# Reading a Predicted Interface with a DUF1640 Domain-Containing Protein, One Change at a Time

The target is a DUF1640 domain-containing protein from *Streptosporangium*.

Target sequence: MPDVATKSTGQRVTDLESWAFRTGSDLADIKETLGELPATVREEVMVYTSPMFEEIMNRMATKEDLSALTARVDGLETRVGSLEVKVDRLETKVDDLAARMTSMEGRMGSMENRMGSMEGKIDLILAKLG

Starting binder sequence: SDEEERQELVEETAIKVMIKMAKAFIKMADKEQAPFILEYMRENLKENLKKPKSKKEVDEAFAKLKEIAKLETPEEQEAAFKKAFPDVFN

Co-folded model of the target and the binder:
């Protein structure tokens, strides 16, 4: 990451130009005012003004970054809530399927017992005919 | 003297530039944030100025800027900037 203490005058000018797109013509007017001055006067005015401008811009950008992060956290919380609802619904469905399987297993077992009992009765009948 | 005249030009110009910067920040910043930005600008500019006349001018200018920042619409603010600072804005 670039260190703020190492910013060149050229980078400072580039930062101001980027900011101008967000504020309309106000910063262009400032640039024109500075361009009309003798170079030595302009440099002294920039010593007074440039560090303050940079600090304000940094503070405003930090607030926007925190706002964006908060919105992302809120969005994630909503997504987790939705997933929790989906998991609860799936758990209910699994429980229902498990109950249905248990019921089917019970019915199959009863039918197997009935078939076995009937086979025993038939065998007994056949043995007596014999 | 020539040096005193040059310093006066520098300080006068710095105040005009700061008034223009304050206008841009008032338009960009939230109503809640604007007074803190303006107070920071006022204090910082005064620290760099040498002439008592310039320091007084800064206090007077920023008192006007704080009142303009309270106006509800950009149109009201634009009109107020031109009225309060005719030498800076047309």
């Amino acid at each position: 990451m670039p260190d703020v203490a190492t910013k060149s005058t050229g980078q400072r000018v580039t930062d101001l130009e980027s900011w101008a797109f967000r504020t309309g013509s106000d910063l262009a007017d400032i640039k024109e005012t500075l361009g009309e001055l003798p170079a030595t006067v302009r440099e002294e005015v920039m010593v007074y003004t440039s560090p303050m401008f940079e600090e304000i811009m940094n503070r405003m950008a930090t607030k926007e970054d925190l706002s964006a992060l908060t919105a992302r956290v809120d969005g994630l919380e909503t997504r987790v809530g939705s997933l929790e609802v989906k998991v609860d619904r799936l758990e209910t469905k699994v429980d229902d399927l498990a109950a249905r399987m248990t019921s089917m297993e019970g019915r199959m077992g009863s039918m197997e017992n009935r078939m076995g009992s009937m086979e025993g009765k038939i065998d007994l009948i056949l043995a007596k005919l014999g | 003297s020539d040096e005193e005249e040059r310093q006066e030009l520098v300080e006068e110009t710095a105040i005009k530039v700061m008034i223009k910067m304050a206008k841009a920040f008032i338009k960009m910043a939230d109503k809640e944030q604007a007074p803190f930005i303006l107070e920071y600008m006022r204090e910082n500019l005064k620290e760099n100025l040498k002439k008592p006349k310039s320091k007084k001018e800064v206090d007077e200018a920023f008192a006007k800027l704080k009142e303009i920042a309270k106006l509800e619409t950009p149109e009201e603010q634009e009109a107020a900037f031109k009225k309060a600072f005719p030498d800076v804005f047309n």

Nothing here was measured: the structures are computed, and each effect on binding is a computational call based on how a structure prediction model scored the interface.

## R6Y

Binder Arg6, near the start of helix 1, formed a salt bridge with target Glu44. This change replaced its positive charge with an aromatic ring. Think of R6Y as a neutral edit for predicted binding; the starting design remained the best design so far. Tyr6 packed against target Val41 and Glu44 instead. Ring contacts may have made up for the lost charge pair.

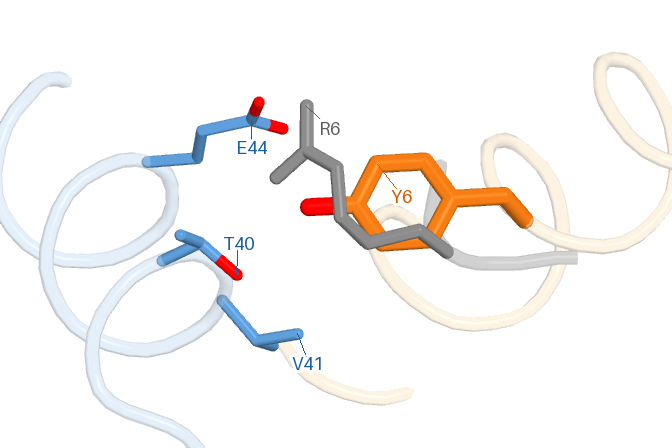
R6Y beside target Thr40, Val41 and Glu44, with the old side chain in gray, the new one in orange and the target's residues in blue. The close-ups each come from a single predicted structure, whose polar contacts are dashed; the description keeps to bonds found in a majority of the models.

## Q33E

Binder Gln33, on helix 2, rested against target Lys63. The change kept the side chain's size but gave it a negative charge. There is reason to expect, from the prediction, that Q33E makes binding to the target neither stronger nor weaker, so it was not kept. Glu33 still touched Lys63 and added a salt bridge to it. The opposite charges suit each other, but this pair seems to add little overall.

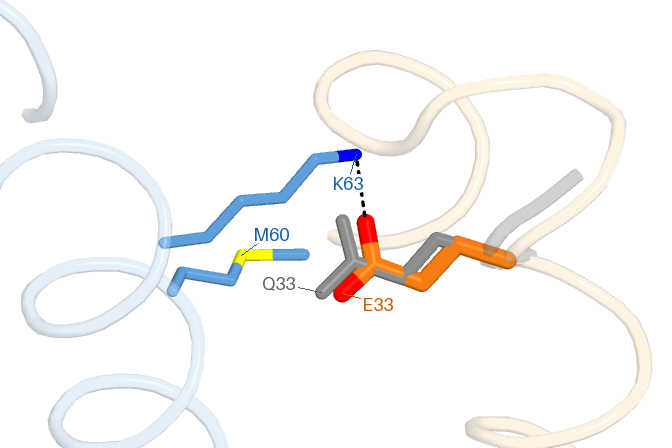
Q33E beside target Met60 and Lys63.

## R6I

This round returned to binder Arg6 and its salt bridge with target Glu44, now trying an oily, uncharged side chain. According to the prediction, R6I makes the binder no better or worse at holding the target, and the best design so far was unchanged. Ile6 had no lasting contact with the target, and neighboring Leu9 lost its contact with target Val41. Since both replacements came out level, the Arg6 salt bridge probably contributes little.

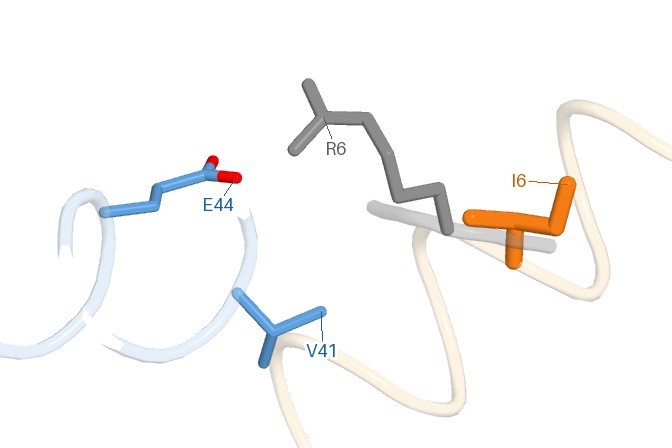
R6I beside target Val41 and Glu44.

## N44Q

Binder Asn44, on helix 2, packed against target Met52. Glutamine has the same amide group on a longer side chain. Where N44Q is made, this binder's predicted affinity is preserved, and the change was not carried forward. Gln44 simply kept the contact with Met52. With the chemistry and the contact both retained, a level result is unsurprising.

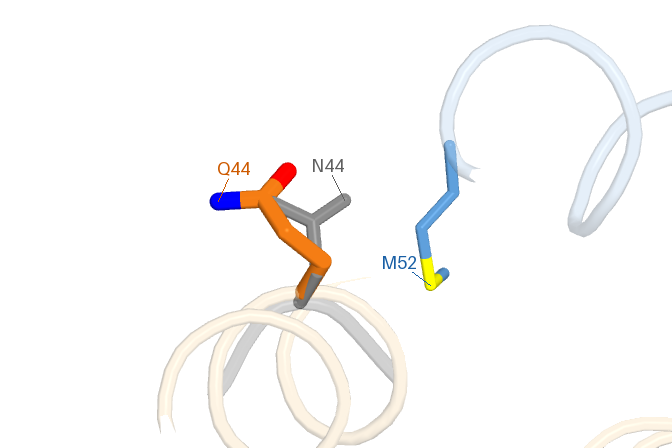
N44Q beside target Met52.

## A14V

Binder Ala14, on helix 1, touched target Tyr48 with its small side chain. Valine is also oily, but bulkier. By the model's reckoning, the A14V variant is a stronger binder than the running best, and it became the best design so far. Val14 kept Tyr48 and also reached target Val45, although binder Tyr40 lost a contact with target Met52. The likely reason is that the extra bulk covers more of an oily patch.

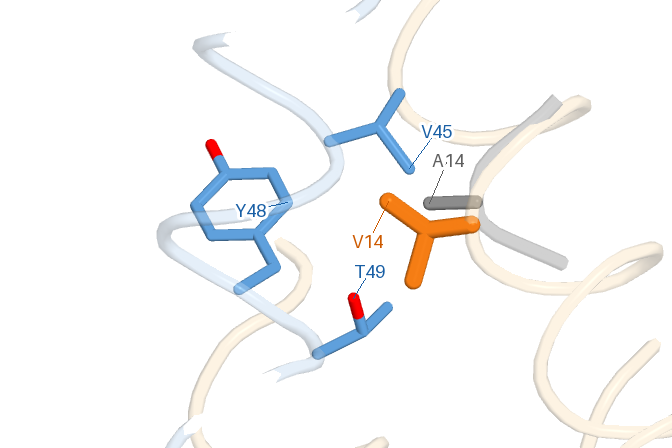
A14V beside target Val45, Tyr48 and Thr49.

## Q33E, retried

With Val14 in place, binder Gln33 still packed against target Lys63, and the same charge swap was tried again. Think of Q33E as a neutral edit for predicted binding here too; it was not kept. Glu33 touched Lys63, but this time no salt bridge appeared, and binder Tyr40 lost contact with target Arg59. The charge pair came and went between the two models without shifting the outcome, which suggests that it matters little.

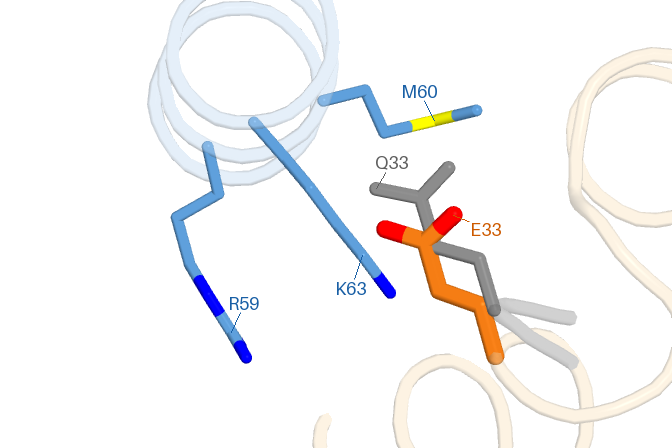
Q33E on the Val14 background, beside target Arg59, Met60 and Lys63.

## N44D

Binder Asn44 again started out packed against target Met52. Aspartate is close to asparagine in size but carries a negative charge. There is reason to expect, from the prediction, that N44D makes binding to the target stronger, and the change was carried forward. Asp44 kept Met52 and gained hydrogen bonds to target Tyr48 from both its backbone and its side chain. Binder Met21 and Tyr40 gained contacts with Met52, while Met41 lost one. The new polar pairing with Tyr48, which Gln44 did not make, is a plausible reason for the gain.

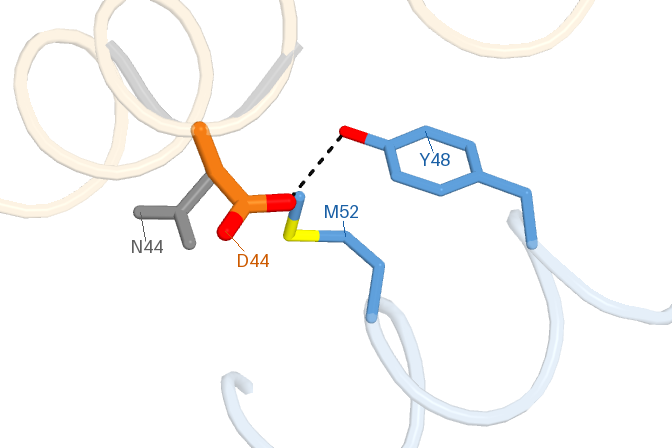
N44D beside target Tyr48 and Met52.

## V10Y and T13M

Two helix 1 positions changed together. Binder Val10 touched target Glu44, and Thr13 touched target Leu37 and Val45. According to the prediction, V10Y with T13M makes the binder better at holding the target, and the pair joined the best design so far. Tyr10 packed against target Val41, Glu44 and Val45, while Met13 kept only Leu37. Nearby, binder Leu9 reached target Pro38, Val17 reached Val45, and Lys20 reached Thr33. Larger side chains probably covered more of this oily region, but the two changes were never separated, so neither can claim the gain.

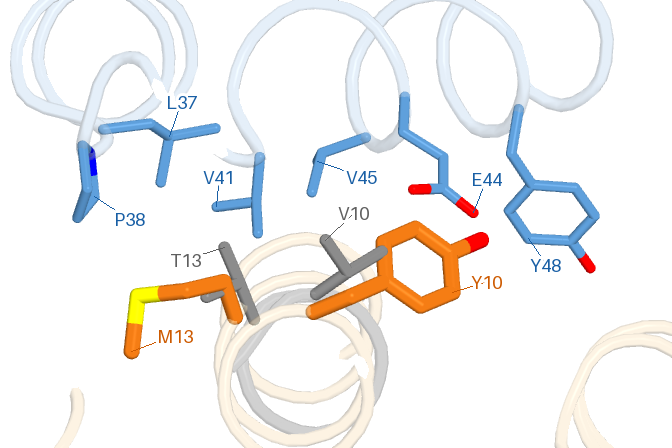
V10Y and T13M beside target Leu37, Pro38, Val41, Glu44, Val45 and Tyr48.

## K27N

Binder Lys27, toward the end of helix 1, made a salt bridge with target Asp26 and a hydrogen bond to the backbone of target Arg22. Asparagine is shorter and uncharged. Where K27N is made, this binder's predicted affinity climbs, and the change was carried forward. Asn27 formed a hydrogen bond to Asp26, and its backbone formed another to target Trp19. Farther along the binder, Pro74 came into contact with Arg22. Giving up a salt bridge would not normally look like a gain, and the contacts do not fully explain this one.

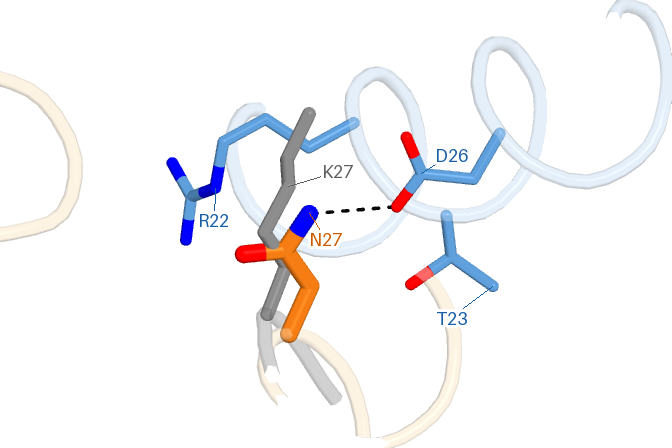
K27N beside target Arg22, Thr23 and Asp26.

## M21D and Y40D

Binder Met21, on helix 1, packed among target Ile30, Thr49, Met52 and Phe53. Tyr40, on helix 2, packed against Met52, Ile56 and Arg59. Both became aspartate. By the model's reckoning, the M21D and Y40D variant is a far weaker binder than the running best, so it was dropped. The model could not place either new side chain reliably against the target. Putting negative charges among largely oily neighbors is a likely cause, though the two changes cannot be told apart.

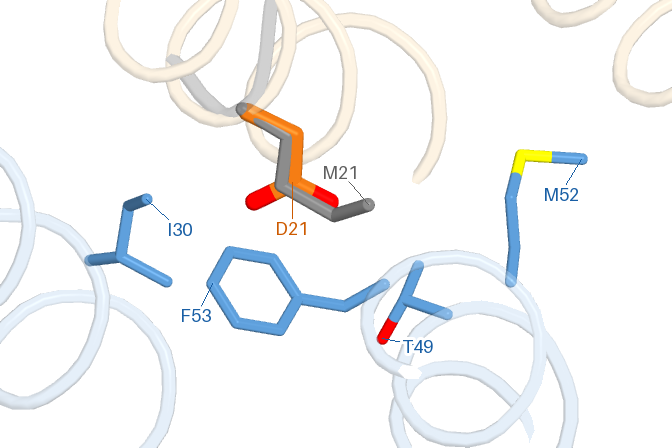
M21D, laid onto the earlier design's pose, beside target Ile30, Thr49, Met52 and Phe53.

## Q33L

Binder Gln33 still packed against target Lys63, and this time an oily side chain took its place. Think of Q33L as a neutral edit for predicted binding; it was not kept. Leu33 touched target Met60 as well as Lys63. Polar, charged and oily side chains have now all come out level here, so this position appears tolerant.

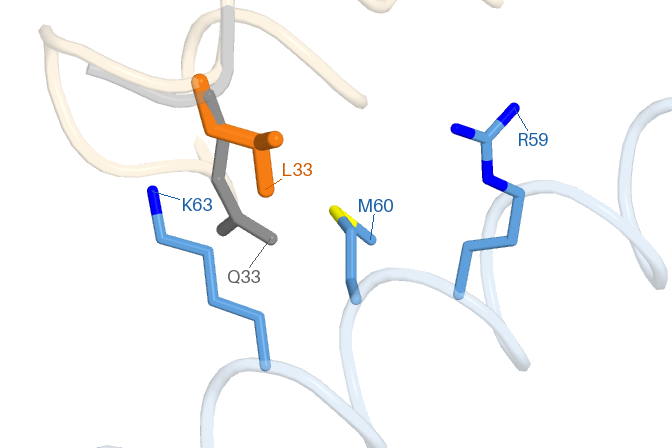
Q33L beside target Arg59, Met60 and Lys63.

## K23M

Binder Lys23, on helix 1, made a salt bridge with target Asp26. Methionine is also long, but has no charge. There is reason to expect, from the prediction, that K23M makes binding to the target much weaker, and it was rejected. Met23 found no steady partner. Binder Tyr10 and Met13 also lost contacts with target Val41, and Met13 lost Pro38. An uncharged side chain cannot replace lysine's attraction to Asp26, which is the likeliest reason.

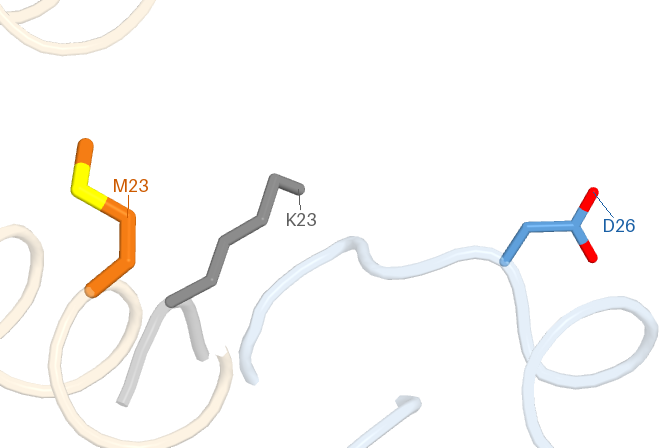
K23M beside target Asp26.

## K20T and F25M

Binder Lys20, on helix 1, made a salt bridge with target Asp29 and a hydrogen bond to target Thr33. Phe25, one turn or so later, packed against target Phe53, Ile56, Met57 and Met60. According to the prediction, K20T with F25M makes the binder worse at holding the target, so the best design so far stood. Thr20 touched Asp26 and Ile30 without a salt bridge, and Met25 kept only Ile56. Lost charge and a lost aromatic ring may both have contributed; the round cannot divide the blame.

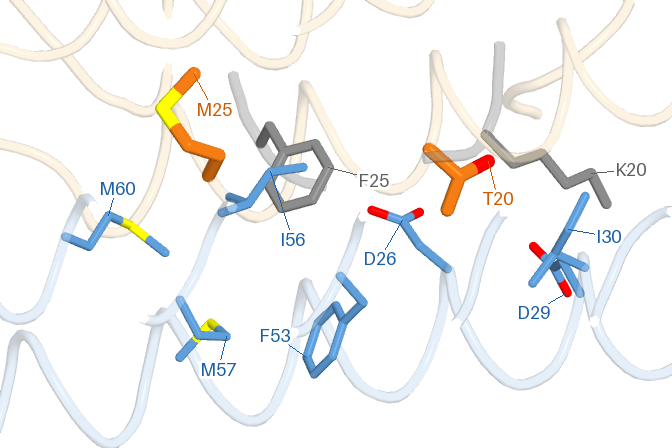
K20T and F25M beside target Asp26, Asp29, Ile30, Phe53, Ile56, Met57 and Met60.

## V14F and M21Y

Binder Val14 packed against target Val45 and Tyr48, and Met21 against target Ile30, Thr49, Met52 and Phe53. Both became bulky aromatics. Where V14F and M21Y are made, this binder's predicted affinity slips a long way, and neither was kept. Phe14 held the same two neighbors, but Tyr21 lost Met52 and Phe53. Binder Arg6 also lost its salt bridge with target Glu44. The added bulk may fit poorly, though which change did the harm is unknown.

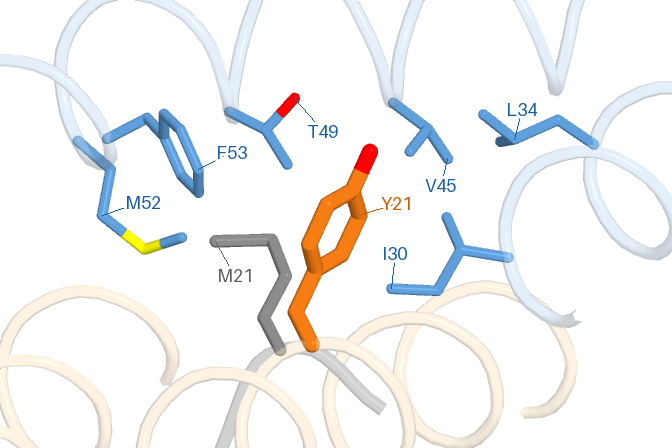
M21Y beside target Ile30, Leu34, Val45, Thr49, Met52 and Phe53.

## L45H

Binder Leu45, on helix 2, packed against target Tyr48, and its backbone formed a hydrogen bond to the same residue. Histidine brings a polar ring. By the model's reckoning, the L45H variant is a far weaker binder than the running best, and it was dropped. His45 still touched Tyr48, now with a hydrogen bond outside the backbone, and added target Met52. Several contacts shifted elsewhere, with both gains and losses. Polarity in place of an oily side chain may be the problem, but the contacts alone do not account for so large a drop.

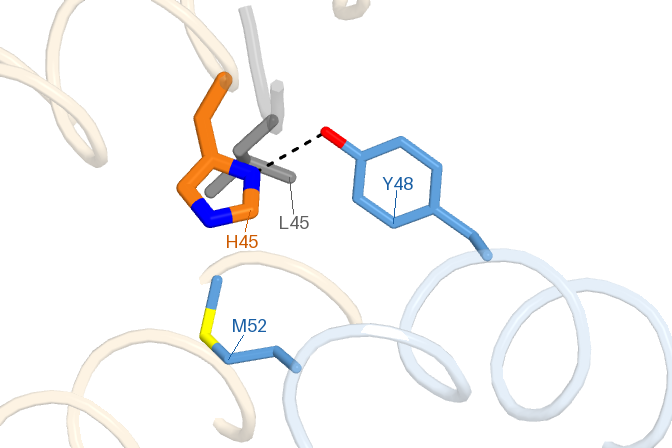
L45H beside target Tyr48 and Met52.

## M21K and N48T

Binder Met21 again sat among target Ile30, Thr49, Met52 and Phe53, while Asn48, on helix 2, touched target Tyr48. Think of M21K with N48T as a large downgrade to predicted binding; the best design so far was kept. Neither new side chain could be placed with confidence. Lysine's charge suits oily neighbors badly, a likely reason, although N48T cannot be cleared.

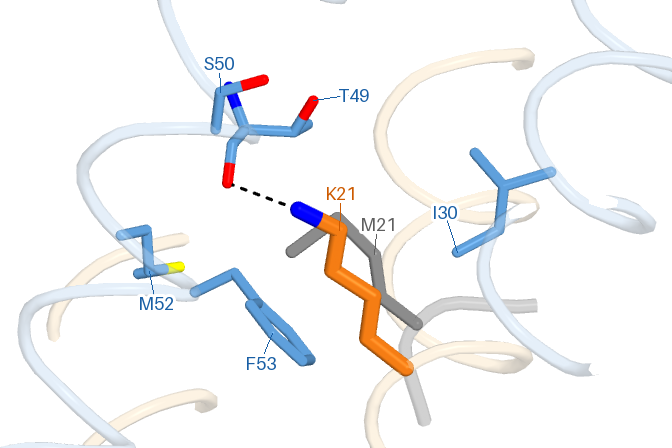
M21K beside target Ile30, Thr49, Ser50, Met52 and Phe53.

## M18S and L45V

Binder Met18, on helix 1, packed against target Tyr48, Thr49 and Met52. Leu45 packed against Tyr48 and bonded to it through its backbone. There is reason to expect, from the prediction, that M18S with L45V makes binding to the target neither stronger nor weaker, so the pair was not adopted. Ser18 kept only a faint touch on Met52, while Val45 retained both links to Tyr48 and added Met52. Valine stays oily, which may be why it was tolerated where histidine was not.

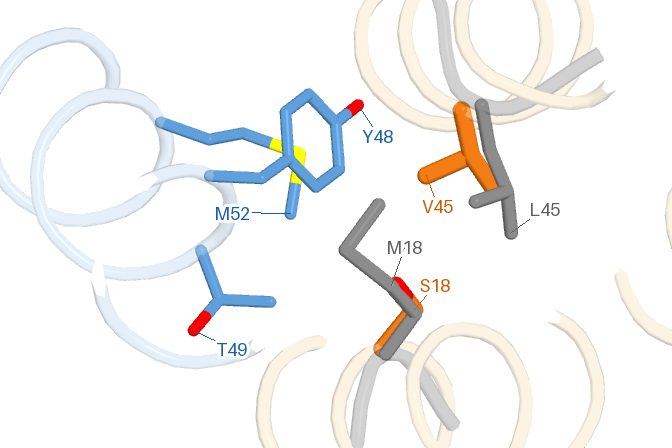
L45V and M18S beside target Tyr48, Thr49 and Met52.

## K20Y and Y40E

Binder Lys20 still had its salt bridge with target Asp29 and hydrogen bond to target Thr33; Tyr40 still packed against target Met52, Ile56 and Arg59. According to the prediction, K20Y with Y40E makes the binder far worse at holding the target, and it was rejected. Tyr20 packed against target Asp26, Asp29 and Ile30 but had no charge to offer, and Glu40 made no lasting contact. Either loss could matter, and the round does not separate them.

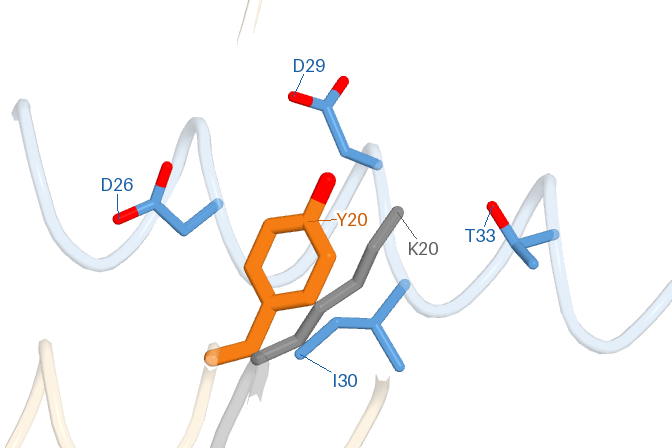
K20Y beside target Asp26, Asp29, Ile30 and Thr33.

## N27D

Binder Asn27 formed a hydrogen bond to target Asp26 and, through its backbone, another to target Trp19. Aspartate is similar in size but negatively charged. Where N27D is made, this binder's predicted affinity is preserved, and Asn27 stayed. Asp27 kept the backbone bond to Trp19 but sat near the like charge of Asp26. That would be expected to cost something, and the contacts do not show why it did not.

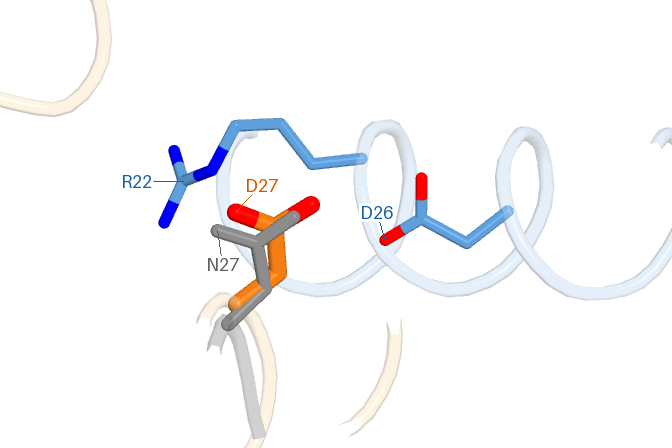
N27D beside target Arg22 and Asp26.

## The best design overall

The best design combines A14V, N44D, V10Y, T13M and K27N, and is predicted to bind far better than the starting design.

Final binder sequence: SDEEERQELYEEMVIKVMIKMAKAFINMADKEQAPFILEYMREDLKENLKKPKSKKEVDEAFAKLKEIAKLETPEEQEAAFKKAFPDVFN

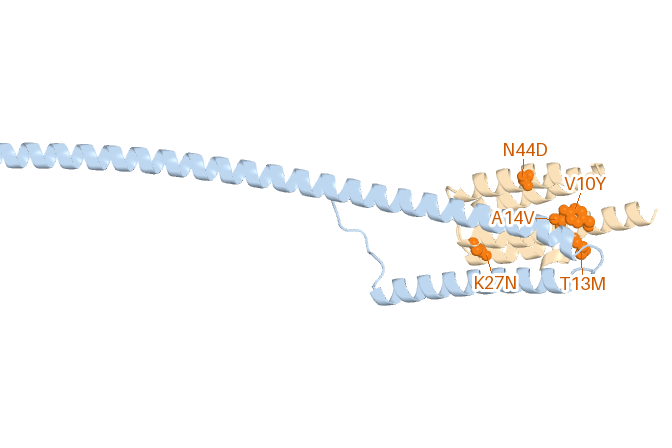
The whole final complex, with the target in pale blue, the binder in pale orange and the side chains changed from the start as orange spheres.

## What this target wants from a binder

The predictions favor a helix 1 with an oily face and lysines placed to meet the target's acids. Lys23 has the clearest case, opposite target Asp26: losing its charge alone was costly. Lys20, opposite Asp29, looks similar, but was only tested alongside other changes.

Among target Ile30, Thr49, Met52 and Phe53, Met21 looks best left alone. Aspartate, tyrosine and lysine there all accompanied large predicted losses, though always with a second change. Valine at 14 was favored over alanine, and larger side chains at 10 and 13 were favored as a pair. Phe25 and Tyr40 also appear worth keeping, with the same doubt about their partners.

On helix 2, position 45 favors an oily side chain over histidine, and aspartate at 44 suits target Tyr48. At 27, asparagine was favored over lysine, and aspartate did equally well. Positions 6 and 33 accept varied chemistry, so they offer little to gain from the changes tried. Above all, avoid placing charge in the oily center or removing lysines that face acids.